# Reading an antibody interface on a Sulfolobaceae esterase

The starting design is an antibody Fv that sits across several loops and helices of an esterase from Sulfolobaceae. Every structure here is computed, and every effect on binding is a prediction, not a measurement.

The target sequence: MMEEDFNNLLYKNEALFRFMGIKFTKVEKGYAEVTLDYKEELTRIGGMLHGAIIFASMDYAGSYAVKSLGVKDAFTIQFNILFMKQMKEQPFKFVARVIRHTRKYAYVEIEAYSKGELSAKGSGVWHIINDKE

The starting Fv: VH: EVQLVQSGRGLVRPGGSLRLSCAASGFTLGSYAMSWVRQGPGMGLEWVSTIFRRTGRAYYVDSVKGRFTISRDNSKDTLFLHMTSLRAEDTAVYYCAKMAVDPYPNRYSDSWGQGTLVTVSS VL: DIVMTQSPSTLSASVGDRVTITCRASQSIYDELAWYQQKPGKAPKLLMYKASELHTGVPSRFSGSGSGTEFTLTISSLQTDDFATYYCQKTSGPPYTFGPGTKVEIK

Co-folded model of the target and the binder:
Amino acid sequence: MMEEDFNNLLYKNEALFRFMGIKFTKVEKGYAEVTLDYKEELTRIGGMLHGAIIFASMDYAGSYAVKSLGVKDAFTIQFNILFMKQMKEQPFKFVARVIRHTRKYAYVEIEAYSKGELSAKGSGVWHIINDKE
Amino acid sequence: EVQLVQSGRGLVRPGGSLRLSCAASGFTLGSYAMSWVRQGPGMGLEWVSTIFRRTGRAYYVDSVKGRFTISRDNSKDTLFLHMTSLRAEDTAVYYCAKMAVDPYPNRYSDSWGQGTLVTVSS
Amino acid sequence: DIVMTQSPSTLSASVGDRVTITCRASQSIYDELAWYQQKPGKAPKLLMYKASELHTGVPSRFSGSGSGTEFTLTISSLQTDDFATYYCQKTSGPPYTFGPGTKVEIK
Repeated sequence: MMEEDFNNLLYKNEALFRFMGIKFTKVEKGYAEVTLDYKEELTRIGGMLHGAIIFASMDYAGSYAVKSLGVKDAFTIQFNILFMKQMKEQPFKFVARVIRHTRKYAYVEIEAYSKGELSAKGSGVWHIINDKE
Repeated sequence: EVQLVQSGRGLVRPGGSLRLSCAASGFTLGSYAMSWVRQGPGMGLEWVSTIFRRTGRAYYVDSVKGRFTISRDNSKDTLFLHMTSLRAEDTAVYYCAKMAVDPYPNRYSDSWGQGTLVTVSS
Repeated sequence: DIVMTQSPSTLSASVGDRVTITCRASQSIYDELAWYQQKPGKAPKLLMYKASELHTGVPSRFSGSGSGTEFTLTISSLQTDDFATYYCQKTSGPPYTFGPGTKVEIK
């Protein structure tokens, strides 16, 4: 339900989302799962996903994990990624969890998987925008 | 003119091996993703495999993983499907297809070979 | 994996009829769908891509619509050349799964 609403909104409004072929597969309060299909345009020389694509996928997952808390909007302030293994084989899955949040900030951890194997780990801080101020 | 000309029919026993070929003309084969699609007797189309142009990455339908290998020889503009451990359910007409380049990374098949009948029977 | 279905499996129609064929995906594929026409003993031929974009050289009586999980192919006025089997295909990434087909027959 929430994931279907996010997918429709983003596909309609964000060319990057459409180009990447990202799909939210599960969204709960403070949690999001994202997948993408293999597309040659998303790979670097050597056939693995570009680091930028891995970042963008994690950022989508993290941002909408934060938005699933019911906030008006959220913006990435800081993000750190450790690339541990090349991401060559489907399925590509990105899992974001809000670990802690205040009224203004959320700390999120994100894991990336290739063929079920943990391949990258990220963490970051989002600025939360609430309309009631 | 874009053309894909496939190898002739094959008859193979279960457990046997066969290599299909598909010769391209009118375009540079290595510049496009290429697919094999099969159609069993009285059945619909089933995607079998795709090889991507830039990476050479190949993907397969689950039922053929570990048994079939898609490859190409760009110097001869020829696509191949190497089939091993063949089963009766692999009996089909096998088509090769050229996949179009699209601004979205969308892969649809805009040119097709004539088909090659592969019969797997004892 | 995303399952593709089509309805009806067989359709009987007369020349001049308006024909509508439905394709469904088990999960959203956005607009990443192609339509193909196949006549007996022949290779398939591309009709449409991105759900609604007509392939070069395909007659304008063919049109497509839909997004997400439900798609239609429409032939506005059926011609004798249009009696064939029609397949949809998910084109977003591997697996590039086909629907089971819809056969359009003479009534």

Numbering runs sequentially along each chain. Binder residues carry VH or VL, and unprefixed residues belong to the target.

Much of the interface surrounds the target stretch from D37 to E41. CDR-H2 rests on Y38 and E40 and extends to K88 and E89, while CDR-H3 covers F19, K39 and E41. CDR-L3 hydrogen-bonds to D37, K39 and Q90, and CDR-L1 lies against N7, Y11 and K23.

Each candidate is built on the best design so far, called the reference, and compared with it.

## The flanks: CDR-H2 and CDR-L1

What does VH R57P do? This candidate is expected to be a much stronger binder and becomes the reference. The arginine packed against Y38 and K88, hydrogen-bonded to the K88 backbone and formed a salt bridge with E89. Proline simply rests against K88 and E89.

Nearby, VH T55 trades its hydrogen bond with Y38 for a backbone bond with G47, VH R53 settles against E40, and VH R54 lets go of T43. Proline restricts the backbone, so a better-fitting loop shape may be worth more here than an exposed salt bridge.

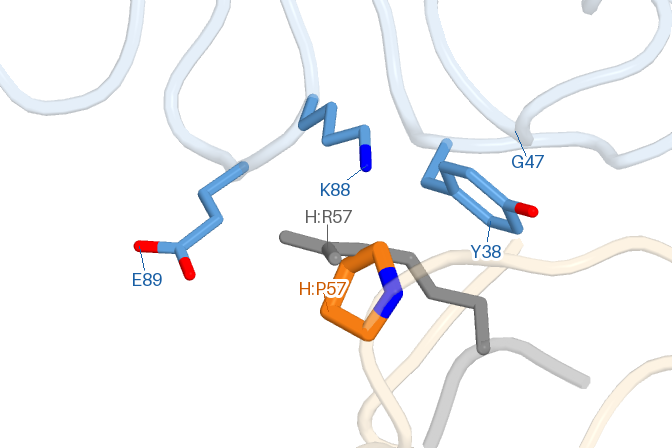
VH R57P is shown near Y38, G47, K88 and E89, with the old side chain gray, the new one orange and target residues blue. Dashes in these pictures mark polar contacts in a single prediction; the text follows the consensus of the predictions, so the two can differ.

How does VL D31V fare? It is inferior by the score and is dropped. Aspartate in this CDR-L1 position both packs against Y11 and hydrogen-bonds to it. Valine only grazes that tyrosine, and neighboring VL Y30 loses its packing on N7. With no polar side-chain atoms, valine cannot replace the bond, which probably helps position the loop.

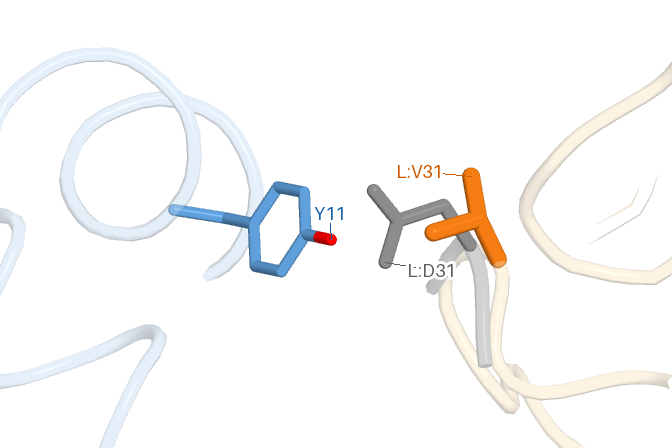
VL D31V is shown beside target Y11.

What about VH T55F? The score is essentially unchanged, so the reference stays. Threonine packed on G46 and made a backbone hydrogen bond with G47. Phenylalanine keeps only the packing, while VH R53 picks up a salt bridge with E41. This glycine-rich target loop seems to tolerate a ring without rewarding it.

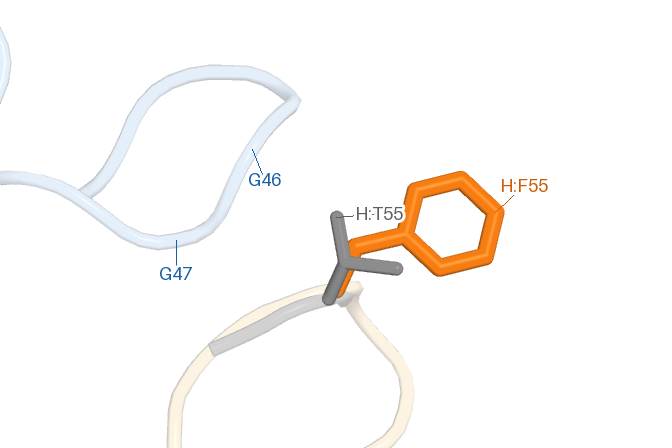
VH T55F is shown with target G46 and G47.

Where does VL S28D/Y30D lead? It is expected to be a far weaker binder, and the complex can no longer be placed reliably. In the reference, VL S28 bonds to K23 through its backbone, and VL Y30 lies against N7 and Y11 while hydrogen-bonding to the I22 backbone. Losing the ring and adding two negative charges near VL D31 and target E4 could both hurt, but their effects cannot be separated.

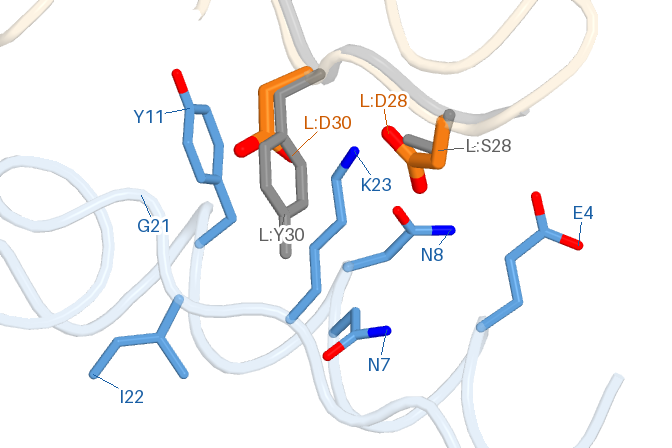
VL S28D/Y30D is laid onto the earlier design's pose, near E4, N7, N8, Y11, G21, I22 and K23.

And VL D31Y/P94T? This pair is also far inferior by the score, with no trustworthy pose. It replaces the aspartate that bonds to Y11 and a CDR-L3 proline that packs on Y38 and makes a backbone hydrogen bond to Q90. Tyrosine may crowd Y11, or threonine may loosen CDR-L3, though neither explanation is tested alone.

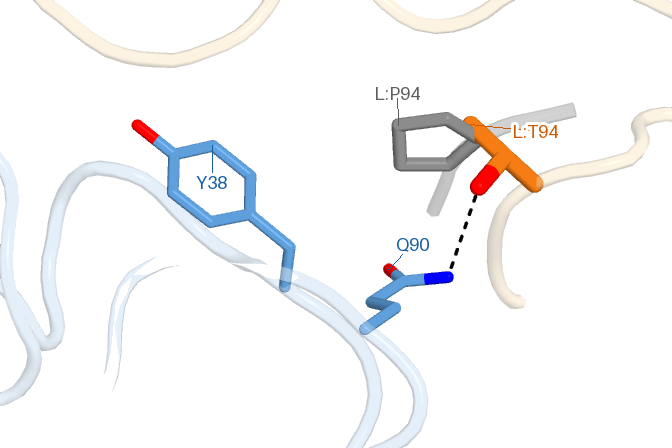
VL P94T is shown with target Y38 and Q90.

## Around the central stretch, D37 to E41

How does VH P105E turn out in CDR-H3? It is expected to be a much weaker binder and is set aside. Proline packs against F19, K39 and E41, and its backbone hydrogen-bonds to K39. Glutamate retains the F19 and K39 packing but loses the rest, and the bond between VH T55 and G47 also disappears. A flexible, charged side chain seems a poor substitute for a compact ring between a phenylalanine and an acidic residue.

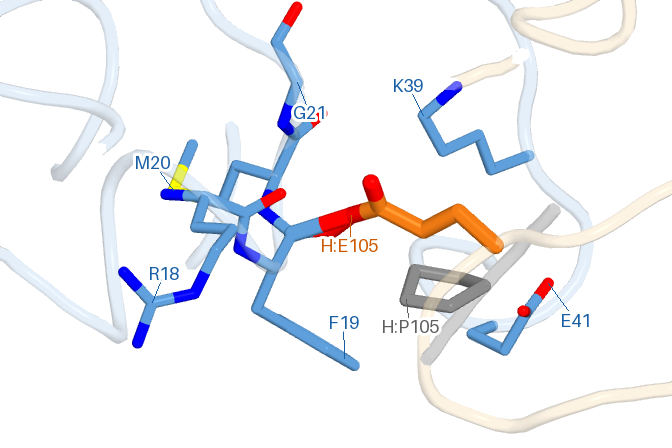
VH P105E is shown among R18, F19, M20, G21, K39 and E41.

What follows from VH F52W/R54Y? The candidate is far inferior by the score, and its binding position is uncertain. VH F52 normally packs on Y38 and E40, while VH R54 lies against E40 and bonds to it through the backbone. Tryptophan may be too large, and tyrosine removes a positive charge beside an acidic residue. Either could account for the result.

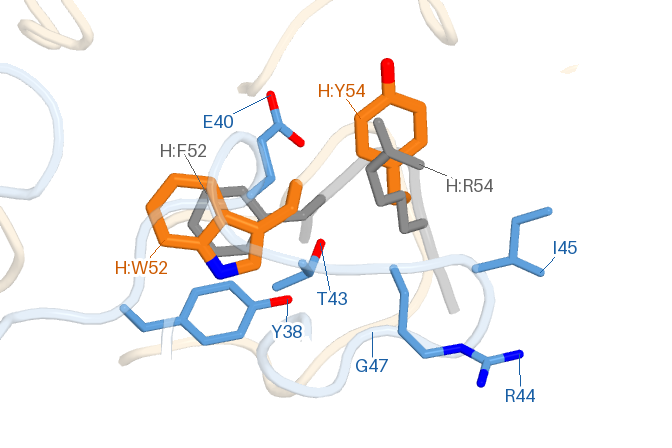
VH F52W/R54Y is shown with Y38, E40, T43, R44, I45 and G47.

What happens with VH G56D/VL G93L? A far weaker binder is expected, again without a dependable pose. Both glycines make only glancing contact, VH G56 with G46 and G47, and VL G93 with D37 and Y38. Those contacts hardly explain the loss. Glycine needs little room and allows unusual backbone angles, so one or both may be needed for clearance or loop shape.

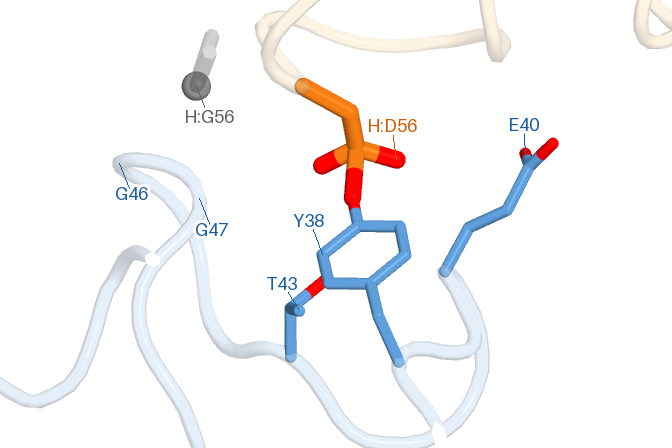
VH G56D is shown near Y38, E40, T43, G46 and G47.

How does VH R107Y/VL S28Q compare? It is superior by the score, and both substitutions join the reference. In CDR-H3, arginine's salt bridges with E40 and E41 give way to a hydrogen bond from tyrosine to E41. In CDR-L1, glutamine keeps serine's backbone bond to K23, packs against that lysine and reaches E4 with a new hydrogen bond.

Elsewhere, VH R53 pairs with E41, VH R54 bonds to the T43 backbone, and VH Y104 swaps packing on R18 for a bond to the F19 backbone. VH P105 loses its F19 packing and K39 bond. Glutamine's longer reach is a plausible benefit, but the credit belongs to the pair.

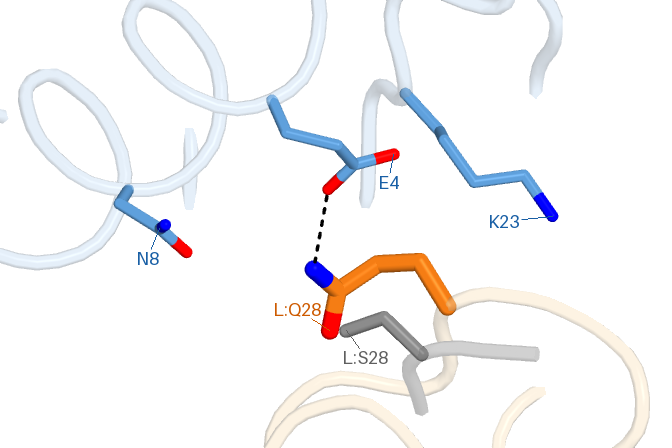
VL S28Q is shown with target E4, N8 and K23.

What comes of VH T55S/N106A? This candidate is expected to be a stronger binder and takes over as the reference. Serine lacks threonine's backbone bond with G47 and only brushes G46, G47 and K88. VH position 106 has no lasting target contact as either asparagine or alanine.

The gains appear next door: VH R54 hydrogen-bonds to the T43 side chain and VH Y107 packs on K39, although VH Y104 loses its F19 bond and K39 packing. Smaller side chains may let the loops settle, but the direct contacts do not explain the improvement.

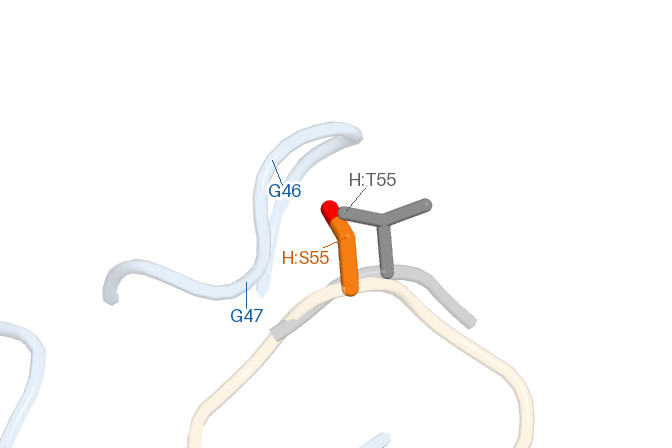
VH T55S is shown beside target G46 and G47.

How does VH P105E behave in this updated background? Once more it is far inferior by the score. The proline, which in the current reference again touches F19 as well as K39 and E41, gives way to a glutamate that misses F19 and puts its negative charge close to E41. VL S92 loses its backbone bond to K39, while VL P94 gains packing on Q90. Charge repulsion may contribute, and both backgrounds point to the value of proline's shape.

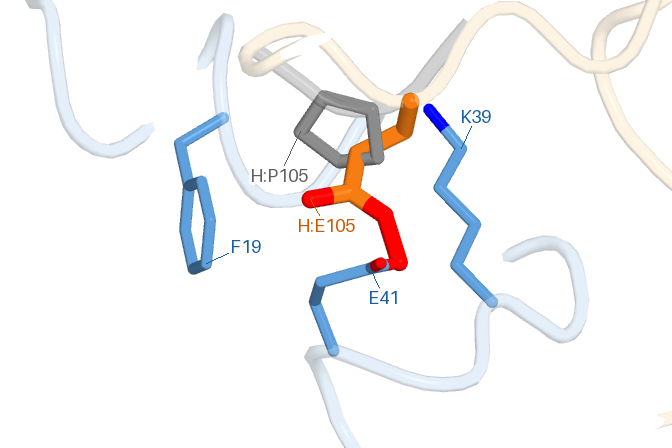
VH P105E is shown with F19, K39 and E41.

## CDR-L3 and the neighboring loops

What is the effect of VH G56A/VL P94A? The candidate is expected to be a weaker binder and is not kept. Where glycine skimmed Y38, G46, G47 and K88, alanine packs on Y38. VL A94 preserves proline's backbone bond to Q90, but VL S92 loses its bond to D37. Either the added methyl or the missing proline ring might shift CDR-L3, so an extra contact need not mean a better fit.

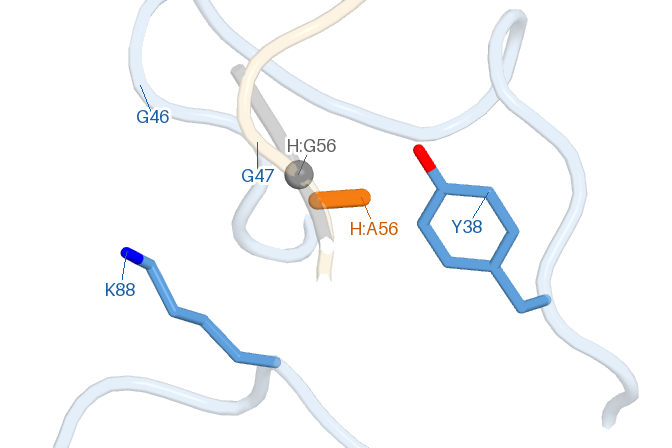
VH G56A is shown near Y38, G46, G47 and K88.

What about VL S92V on its own? It is inferior by the score, leaving the reference in place. Serine hydrogen-bonds to D37 and, through its backbone, to K39. Valine makes neither bond and scarcely meets either residue. A small hydroxyl side chain appears to suit this charged spot better than a branched hydrocarbon.

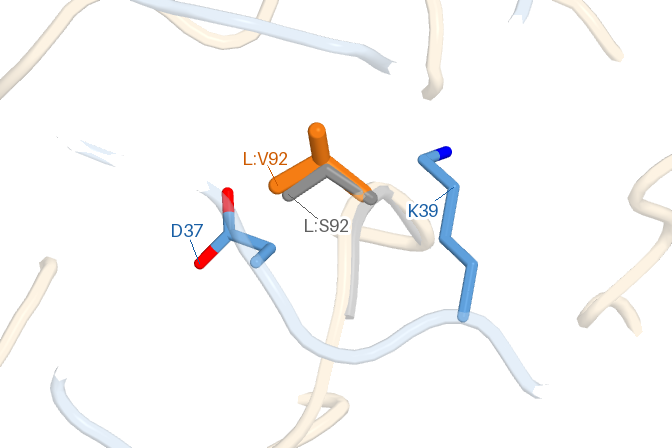
VL S92V is shown with target D37 and K39.

Where does VH P105Y/VL Y30T land? It is expected to be a much weaker binder and is discarded. Tyrosine at VH 105 keeps proline's packing on F19 and E41 but loses K39. VL Y30 packed on N7, Y11 and I22 and hydrogen-bonded to N7 and the I22 backbone, whereas threonine reaches only Y11.

The losses spread: VH Y104 leaves F19, VH Y107 stops packing on K39, and VL Q27 drops its bond to K23. Both sites lose contacts, so neither substitution can be blamed alone.

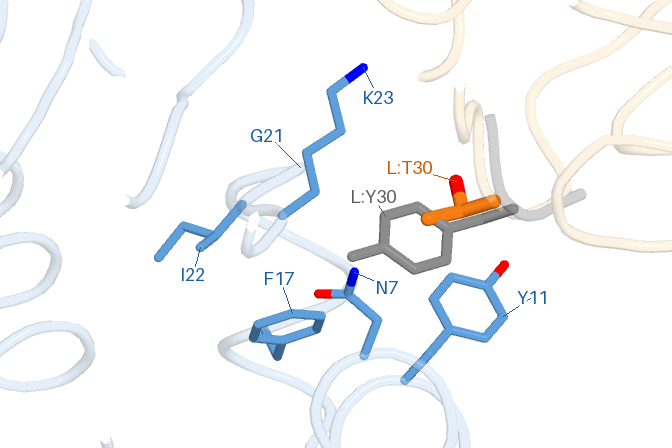
VL Y30T is shown among N7, Y11, F17, G21, I22 and K23.

## The whole interface

The best design carries VH T55S/R57P/N106A/R107Y and VL S28Q. It is far superior to the start by the score, and its interface is predicted with confidence.

Its sequence: VH: EVQLVQSGRGLVRPGGSLRLSCAASGFTLGSYAMSWVRQGPGMGLEWVSTIFRRSGPAYYVDSVKGRFTISRDNSKDTLFLHMTSLRAEDTAVYYCAKMAVDPYPAYYSDSWGQGTLVTVSS VL: DIVMTQSPSTLSASVGDRVTITCRASQQIYDELAWYQQKPGKAPKLLMYKASELHTGVPSRFSGSGSGTEFTLTISSLQTDDFATYYCQKTSGPPYTFGPGTKVEIK

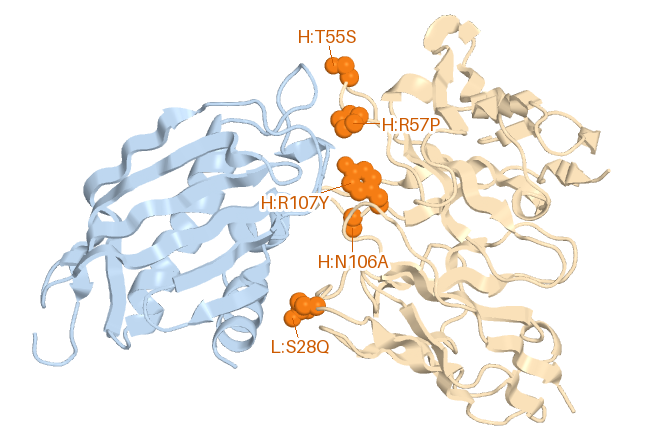
The final complex is shown with the target pale blue, the binder pale orange and the side chains that differ from the start as orange spheres.

The predictions favor a binder that grips D37 to E41 from several sides. VH F52 and VH Y59 supply aromatic packing on Y38, VH R53 and VH R54 hold E40, and VL E32 pairs with K39. The clearest single-position preferences are proline at VH 57 and VH 105, a small hydrogen-bonding serine at VL 92, and aspartate at VL 31 to engage Y11.

Paired substitutions give less specific support for tyrosine at VL 30 and VH 107, glutamine at VL 28, and small residues at VH 55 and VH 106. They also suggest keeping VH G56, VL G93 and VL P94.

The predictions disfavor an acidic residue at VH 105, valine in place of the polar contacts at VL 31 or VL 92, and the paired changes that enlarge VH 52 or remove the VL 30 ring. Salt bridges need not all be preserved, since two of the improvements give some up. This target appears to favor well-shaped loops with precisely placed hydrogen bonds.